# Substitutions at the interface of a nanobody with a DUF2488 family protein

The nanobody covered a mixed surface of strands, helices and loops on a DUF2488 family protein from *Aphanocapsa feldmannii*. The strands offered backbone groups and several nonpolar side chains, while the neighbouring helices presented charged residues.

Target sequence: MGIYHFVAASERFLCEEEPLEELLRERTRNYAEHDKAIDFWLVRQPAFLESGAIGPEVDSVPRPAAALISTDRKFITFMKLRLEFVLRGCFEAPSDTIADALASIGN

Starting nanobody sequence: EVKLVESGGGLVQPGGSLRLSCAASGSTSGITEMGWYRQTPGKQRDLVADIYSNGIIHYGDSVKGRFTISRDNTKNTVYLQMNSLKPEDTAVYYCYGVVGGIEDYWGQGTQVTVSS

In silico complex, binder last:
């Protein structure tokens, strides 16, 4: 159905060590002010990384992993530049290998 | 550790065609993305086209339907076929590559000029 872009790294890095909470909170507030539907998500232990659809580069991401996922390619490009050493990629979902772009294997 | 070398730029009339090539050398086994950006003076680099190792292709909105990216995996080379060229396509075209999904590399750029 659609193309999702992402940056991925360890859960510790994305969810605890980087100050992403404030950036994402500000972006969420801006979307609400402009009546825009949310098109970005921070997913802990994202299932798509284990799907085989991305490629062997996912092995470089320590587990447990997290990903910031968006349909907005420009936002993910901006985040890649800000974070520098995160894995960037994209995938199509739903597909035979990825049923839900936002699914987590963490239960 | 990866070098990207562009070729194929030049001067062409509106409505014409050009084919750009970008050859990667060095530690190429880990390349996960290759593609093209372009830049006009005073502006930021804009996506023209890219192709991921998983086969997904993206085009910039202004070039969809006119440009085609393709890849020769045996030579670690990507091509950009540019048809129906317009004066607005005039720019320096940069080859771009990503290793391991993480490390970005850029070529030196090749000038494309579309002018009558």
């Amino acid at each position: 159905m659609g193309i999702y872009h992402f940056v991925a790294a360890s859960e510790r890095f994305l969810c605890e060590e980087e100050p992403l909470e404030e950036l994402l909170r500000e972006r969420t507030r801006n979307y609400a002010e402009h009546d825009k539907a949310i098109d970005f998500w921070l997913v802990r232990q994202p299932a798509f990384l284990e799907s085989g659809a991305i490629g062997p580069e996912v092995d470089s991401v320590p587990r447990p992993a997290a990903a910031l996922i968006s349909t907005d390619r420009k936002f993910i490009t901006f985040m890649k530049l800000r974070l520098e050493f995160v894995l960037r990629g994209c995938f199509e979902a739903p597909s035979d290998t990825i049923a839900d772009a936002l699914a987590s294997i963490g239960n | 550790e990866v070098k990207l070398v562009e070729s194929g730029g030049g001067l062409v009339q509106p409505g014409g065609s050009l084919r750009l090539s970008c050859a990667a050398s060095g530690s190429t086994s880990g390349i996960t993305e290759m593609g093209w950006y372009r830049q006009t003076p005073g502006k930021q680099r804009d996506l023209v086209a890219d192709i991921y190792s998983n086969g997904i292709i993206h085009y910039g909105d202004s070039v969809k339907g006119r440009f085609t990216i393709s890849r020769d995996n045996t030579k670690n080379t990507v091509y950009l076929q540019m048809n129906s060229l317009k004066p607005e396509d005039t720019a320096v075209y940069y080859c771009y590559g990503v290793v391991g999904g993480i490390e970005d590399y850029w070529g030196q750029g090749t000038q494309v000029t579309v002018s009558s």

All structures and outcomes described here were predictions, unsupported by any affinity measurement. Numbering is sequential along each chain, and residues belong to the nanobody unless assigned to the target.

Initially, Glu33, Tyr37, Leu47 and Asp50 surrounded target Arg73. Of the nanobody's three binding loops (CDRs), CDR1 reached target Glu57, CDR2 lay around target Cys90, and CDR3 met target Lys80, Phe85 and Arg88. Each mutant was made from and compared with the baseline, the best design up to that point.

## 1. Glycine 101 to glutamine and isoleucine 102 to histidine

Predicted affinity decreased with these CDR3 substitutions. Gly101 had formed a backbone hydrogen bond with target Arg88, while Ile102 had bonded through its backbone to target Lys80 and rested against target Phe85. The mutant could not be placed reliably, leaving the cause unresolved.

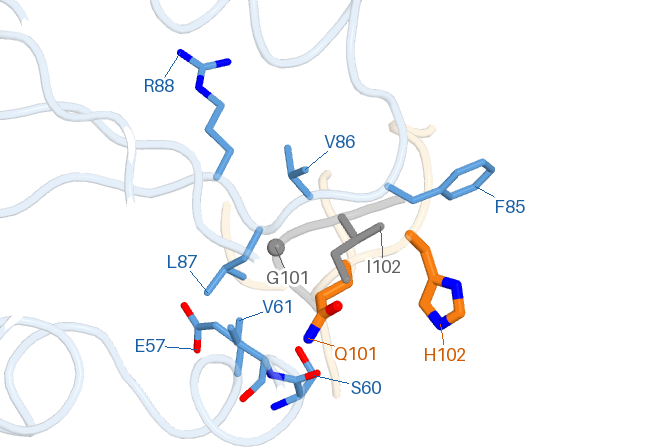
Glycine 101 to glutamine and isoleucine 102 to histidine, overlaid on the earlier pose, with old side chains gray, new ones orange and target residues, including Phe85 and Arg88, blue. Each close-up shows one of several predicted models, with close polar atoms joined by dashes; some don't hold up in repeat predictions, and the text doesn't count them.

## 2. Tyrosine 52 to phenylalanine

The modelled interface improved, and this CDR2 mutant became the baseline. Both rings lay against target Gly89 and Cys90, so the contacts did not explain the gain. Possibly the hydroxyl had been costly to bury without a hydrogen-bonding partner.

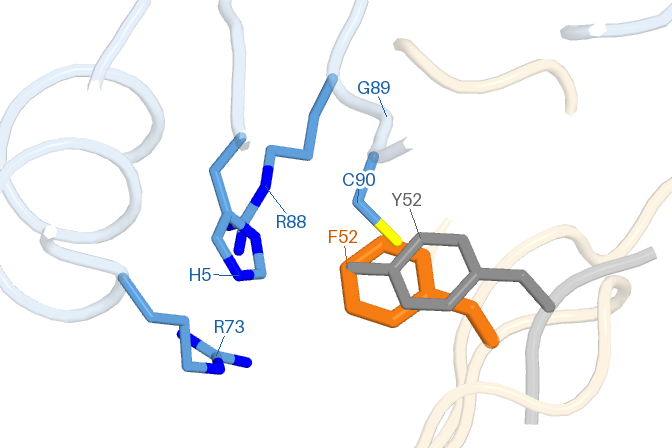
Tyrosine 52 to phenylalanine, with target Gly89 and Cys90.

## 3. Isoleucine 56 to valine

This CDR2 mutant was inferior by the score. Valine touched target Ile3 and Cys90 as isoleucine had, although with one carbon fewer it may have filled the space less well in this background.

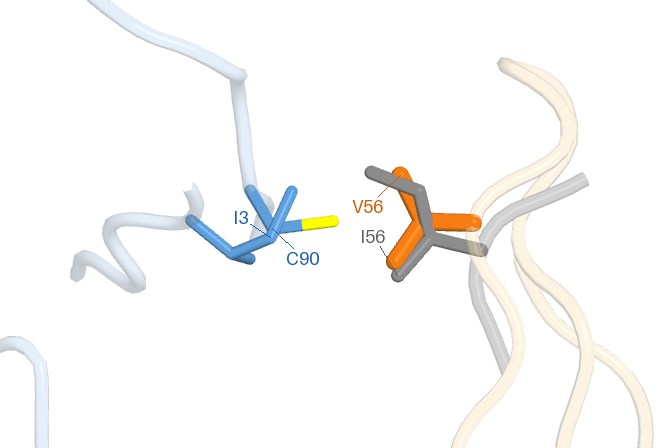
Isoleucine 56 to valine, with target Ile3 and Cys90.

## 4. Tyrosine 96 to arginine

This substitution at the base of CDR3 was expected to reduce affinity greatly. Tyr96 had made no persistent target contact, but arginine brought a positive charge near target Arg73, suggesting electrostatic repulsion.

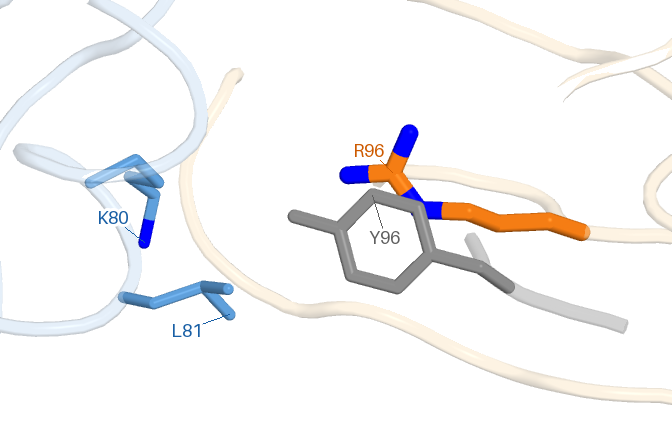
Tyrosine 96 to arginine, with target Lys80 and Leu81.

## 5. Isoleucine 56 to valine and histidine 58 to asparagine

Predicted affinity increased, and both CDR2 substitutions were carried forward. Asn58 kept the hydrogen bond to target His5 but gave up histidine's packing against target His5 and Arg73. Val56 reached target Phe91 as well as Ile3 and Cys90.

Because valine alone had been unfavourable, the comparison credited Asn58, at least alongside Val56. Its smaller amide may have let the loop settle more closely against the strands.

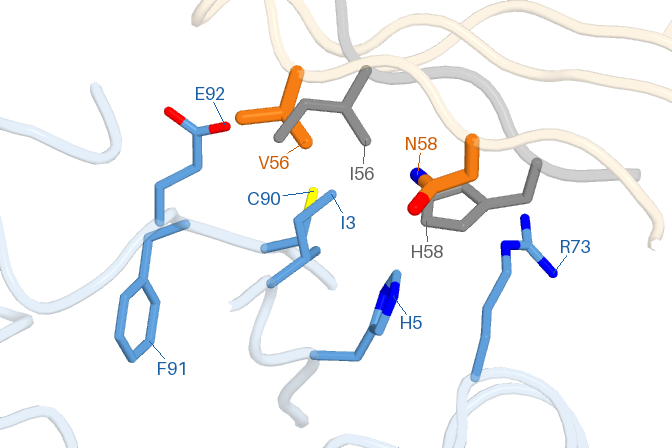
Isoleucine 56 to valine and histidine 58 to asparagine, with target Ile3, His5, Cys90 and Phe91.

## 6. Valine 56 to tyrosine and glycine 100 to proline

The modelled interaction became much weaker. Val56 had fitted against target Ile3, Cys90 and Phe91, and Gly100 in CDR3 had grazed target Glu57 and Leu87. No dependable binding arrangement emerged for the mutant. Either the bulky ring or proline's restricted backbone could have been responsible.

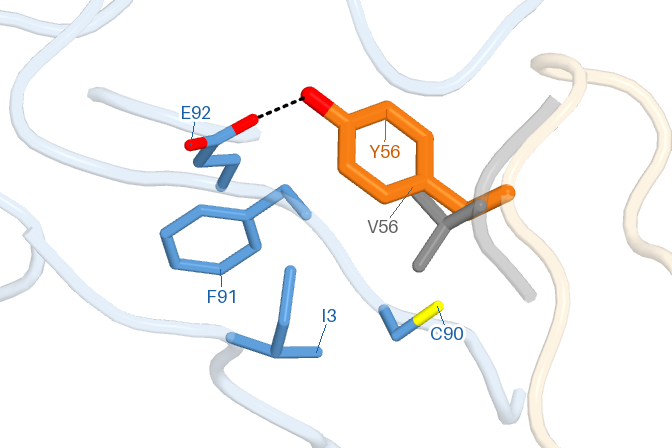
Valine 56 to tyrosine, with target Ile3, Cys90 and Phe91.

## 7. Valine 56 to threonine and isoleucine 102 to valine

Together these substitutions lowered predicted affinity. Thr56 retained target Ile3 and Cys90 but lost Phe91, while Val102 retained target Lys80 and Phe85 but lost Leu87. Adding polarity at one site and shortening the other plausibly eroded nonpolar packing, though their effects were not separated.

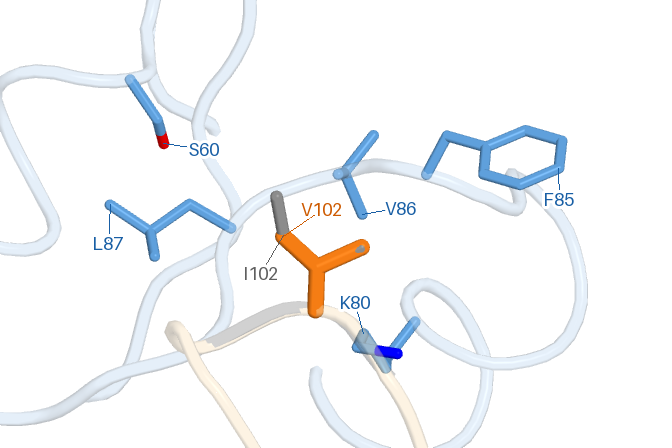
Isoleucine 102 to valine, with target Lys80, Phe85 and Leu87.

## 8. Threonine 32 to tyrosine

The modelled interface deteriorated sharply after this single CDR1 substitution. Thr32 had sat against target Glu57, whereas the mutant's placement was uncertain. A site suited to a small side chain may have lacked room for an aromatic ring.

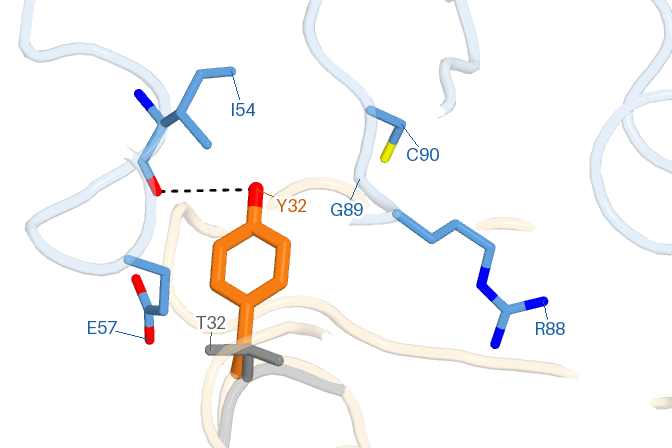
Threonine 32 to tyrosine, with target Ile54, Glu57 and Arg88.

## 9. Aspartate 50 to serine and valine 56 to alanine

This CDR2 pair was far inferior by the score. Ser50 lost the salt bridge to target Arg73, and Ala56 kept only a glancing contact with target Cys90 in place of valine's broader packing. Elsewhere, Glu33 gained a salt bridge to target Arg88, while Asp104 lost the one it made to target Lys80 in the baseline. The new pairing apparently could not offset the lost charge and packing.

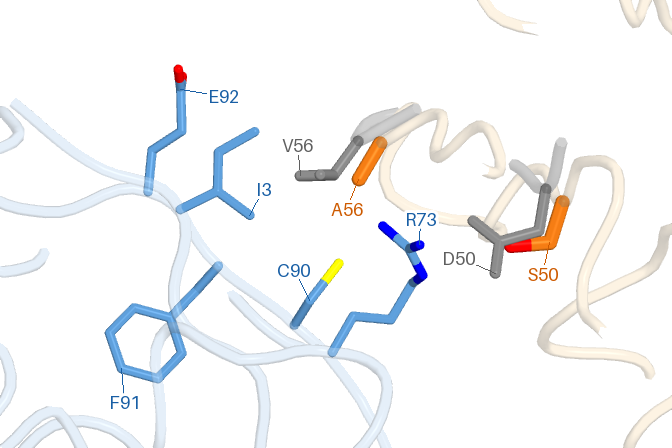
Aspartate 50 to serine and valine 56 to alanine, with target Ile3, Arg73 and Cys90.

## 10. Phenylalanine 52 to tyrosine and asparagine 54 to tyrosine

Predicted affinity fell steeply with these CDR2 substitutions. Residue 52 still lay on target Gly89 and Cys90. Asn54 had hydrogen-bonded to the backbone of target Ala53 and Cys90; Tyr54 kept only the latter bond and leaned on target Ile54.

Glu33 and Tyr96 gained contacts with target Arg88, but the links from Asn58 to target His5 and from Asp104 to target Lys80 disappeared. Tyr52 had already proved less favourable than phenylalanine, so Tyr54 could not be assigned the whole loss.

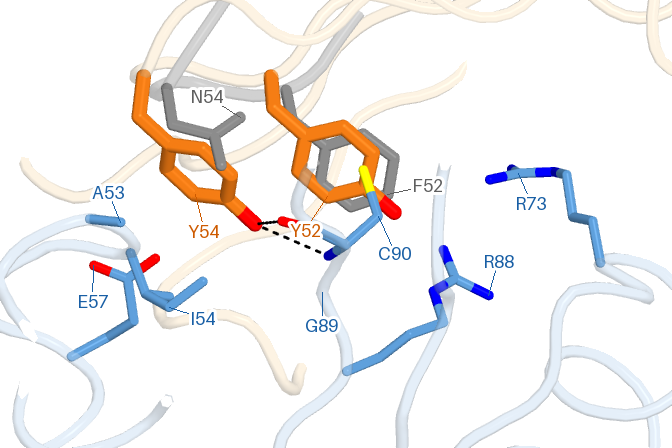
Phenylalanine 52 to tyrosine and asparagine 54 to tyrosine, with target Ala53, Ile54 and Cys90.

## 11. Asparagine 58 to glutamine

Lengthening this CDR2 amide made the modelled interaction much weaker. Gln58 preserved the hydrogen bond to target His5 and added packing against target Ile3 and His5, so lost contacts were no explanation. Taken with the histidine comparison, the result suggested a preference for a compact hydrogen-bonding group.

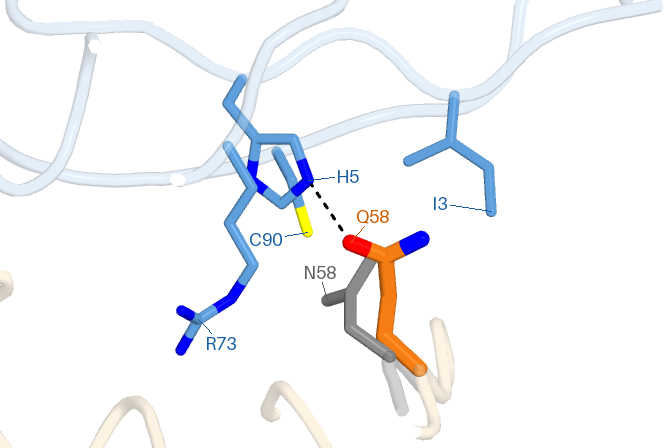
Asparagine 58 to glutamine, with target Ile3 and His5.

## 12. Serine 53 to proline and aspartate 104 to arginine

These substitutions were expected to reduce affinity substantially. In CDR2, proline only brushed target Ile54 and Glu57, as serine had. The CDR3 charge reversal removed the salt bridge to target Lys80, and Asn58 also lost its bond to target His5. Lost charge pairing was a plausible cause, but proline might also have strained CDR2.

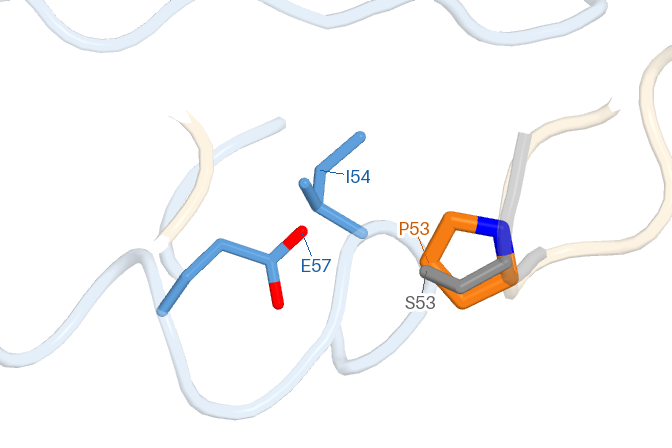
Serine 53 to proline, with target Ile54 and Glu57.

## 13. Glycine 100 to tyrosine and glycine 101 to threonine

With both CDR3 glycines replaced, the modelled interface deteriorated markedly. Position 100, previously peripheral, now pressed against target Glu57 and Ser60, while Ser53 bonded to target Glu57 and Asn54 met target Ile54. However, position 101 lost its backbone bond to target Arg88, Ile102 left target Lys80 and Phe85, and Asp104 lost its salt bridge. The glycines probably permitted a loop shape that supported these contacts.

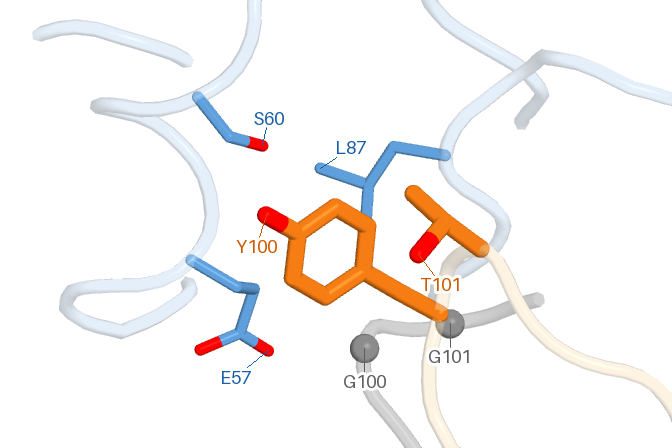
Glycine 100 to tyrosine and glycine 101 to threonine, with the earlier binder overlaid on the new pose beside target Glu57, Ser60 and Leu87.

## 14. Glutamate 33 to asparagine and serine 53 to lysine

A large decrease in predicted affinity followed. Asn33 in CDR1 gave up the salt bridge to target Arg73, and Lys53 lost serine's marginal contacts. The nanobody shifted, and Asp104 separated from target Lys80. Both substitutions made the binder more positive, which may have suited these basic target residues poorly.

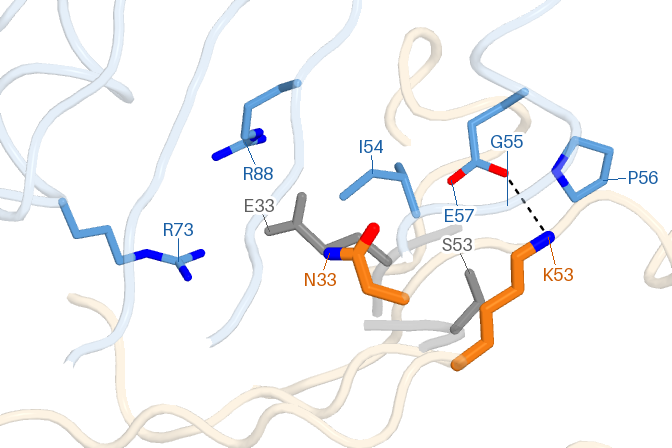
Glutamate 33 to asparagine and serine 53 to lysine, with target Ile54, Glu57 and Arg73.

## 15. Serine 53 to methionine and glycine 101 to tryptophan

By the score, this mutant was greatly inferior. Ser53 had only skirted the target, while Gly101 had bonded to the backbone of target Arg88. Crowding by the larger residues was conceivable, but the modelled complex was too uncertain to show their contacts.

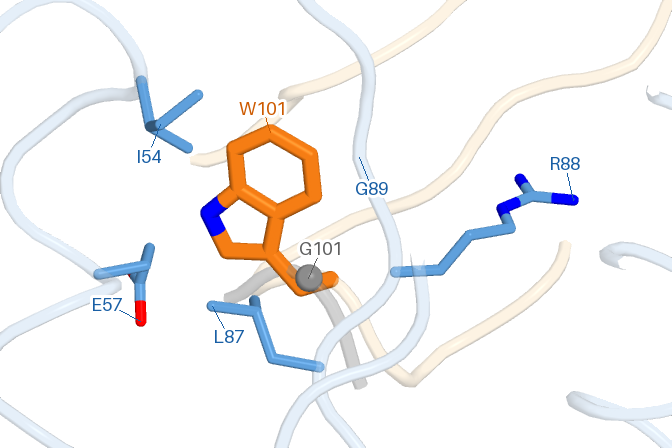
Glycine 101 to tryptophan, with target Glu57, Leu87 and Arg88.

## 16. Isoleucine 57 to lysine and isoleucine 102 to arginine

The modelled interaction grew stronger, and both substitutions were retained. Position 57 in CDR2 remained in marginal contact with target Ile3. Arg102 kept the backbone bond to target Lys80 and the packing against target Leu87, and exchanged packing on target Phe85 for Val86. It also added hydrogen bonds to target Ser60 and to the backbone of target Ser60 and Phe85.

Arginine's long aliphatic stem and hydrogen-donating tip seemed suited to this mixed surface, although no mutant separated its contribution from that of Lys57.

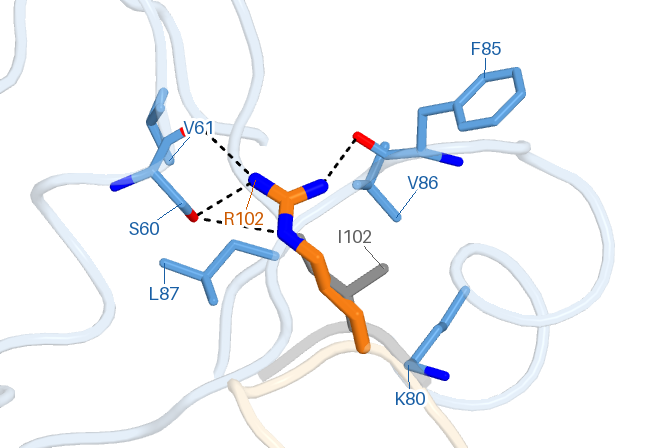
Isoleucine 102 to arginine, with target Ser60, Lys80, Phe85, Val86 and Leu87.

## The resulting design and the target's preferences

Mutant 16 was the best design overall, with predicted affinity far above that of the start and a confidently modelled interface. It carried Phe52, Val56, Lys57, Asn58 and Arg102.

Final nanobody sequence: EVKLVESGGGLVQPGGSLRLSCAASGSTSGITEMGWYRQTPGKQRDLVADIFSNGVKNYGDSVKGRFTISRDNTKNTVYLQMNSLKPEDTAVYYCYGVVGGREDYWGQGTQVTVSS

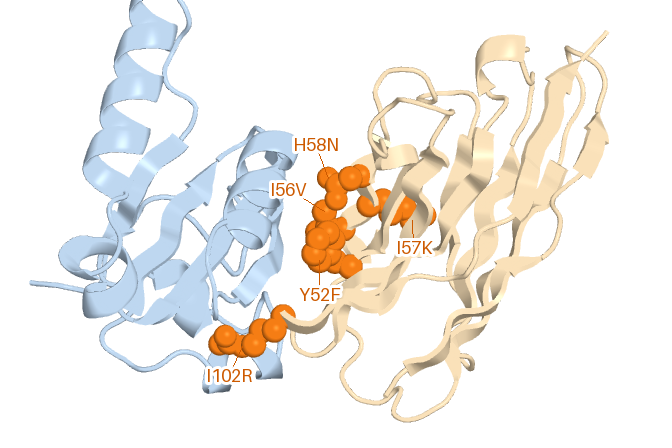
The final complex, with the target pale blue, the nanobody pale orange and side chains differing from the start as orange spheres.

The predictions favoured acidic residues opposite the target's basic ones: Glu33 and Asp50 at target Arg73, supported by framework Tyr37 and Leu47, and Asp104 at target Lys80. Along the strands, they favoured nonpolar Phe52, backbone-bonding Asn54, and compact Asn58 paired with a small aliphatic residue at 56. In CDR3, the preferred design kept both glycines and offered a long hydrogen-bond donor at 102.

Single substitutions argued against an aromatic ring at 32, a ring hydroxyl at 52, a longer amide at 58 and positive charge at 96. Paired substitutions argued, less specifically, against removing the interface acids, replacing Ser53, making position 56 polar, bulky or very small, and adding side chains at 100 and 101.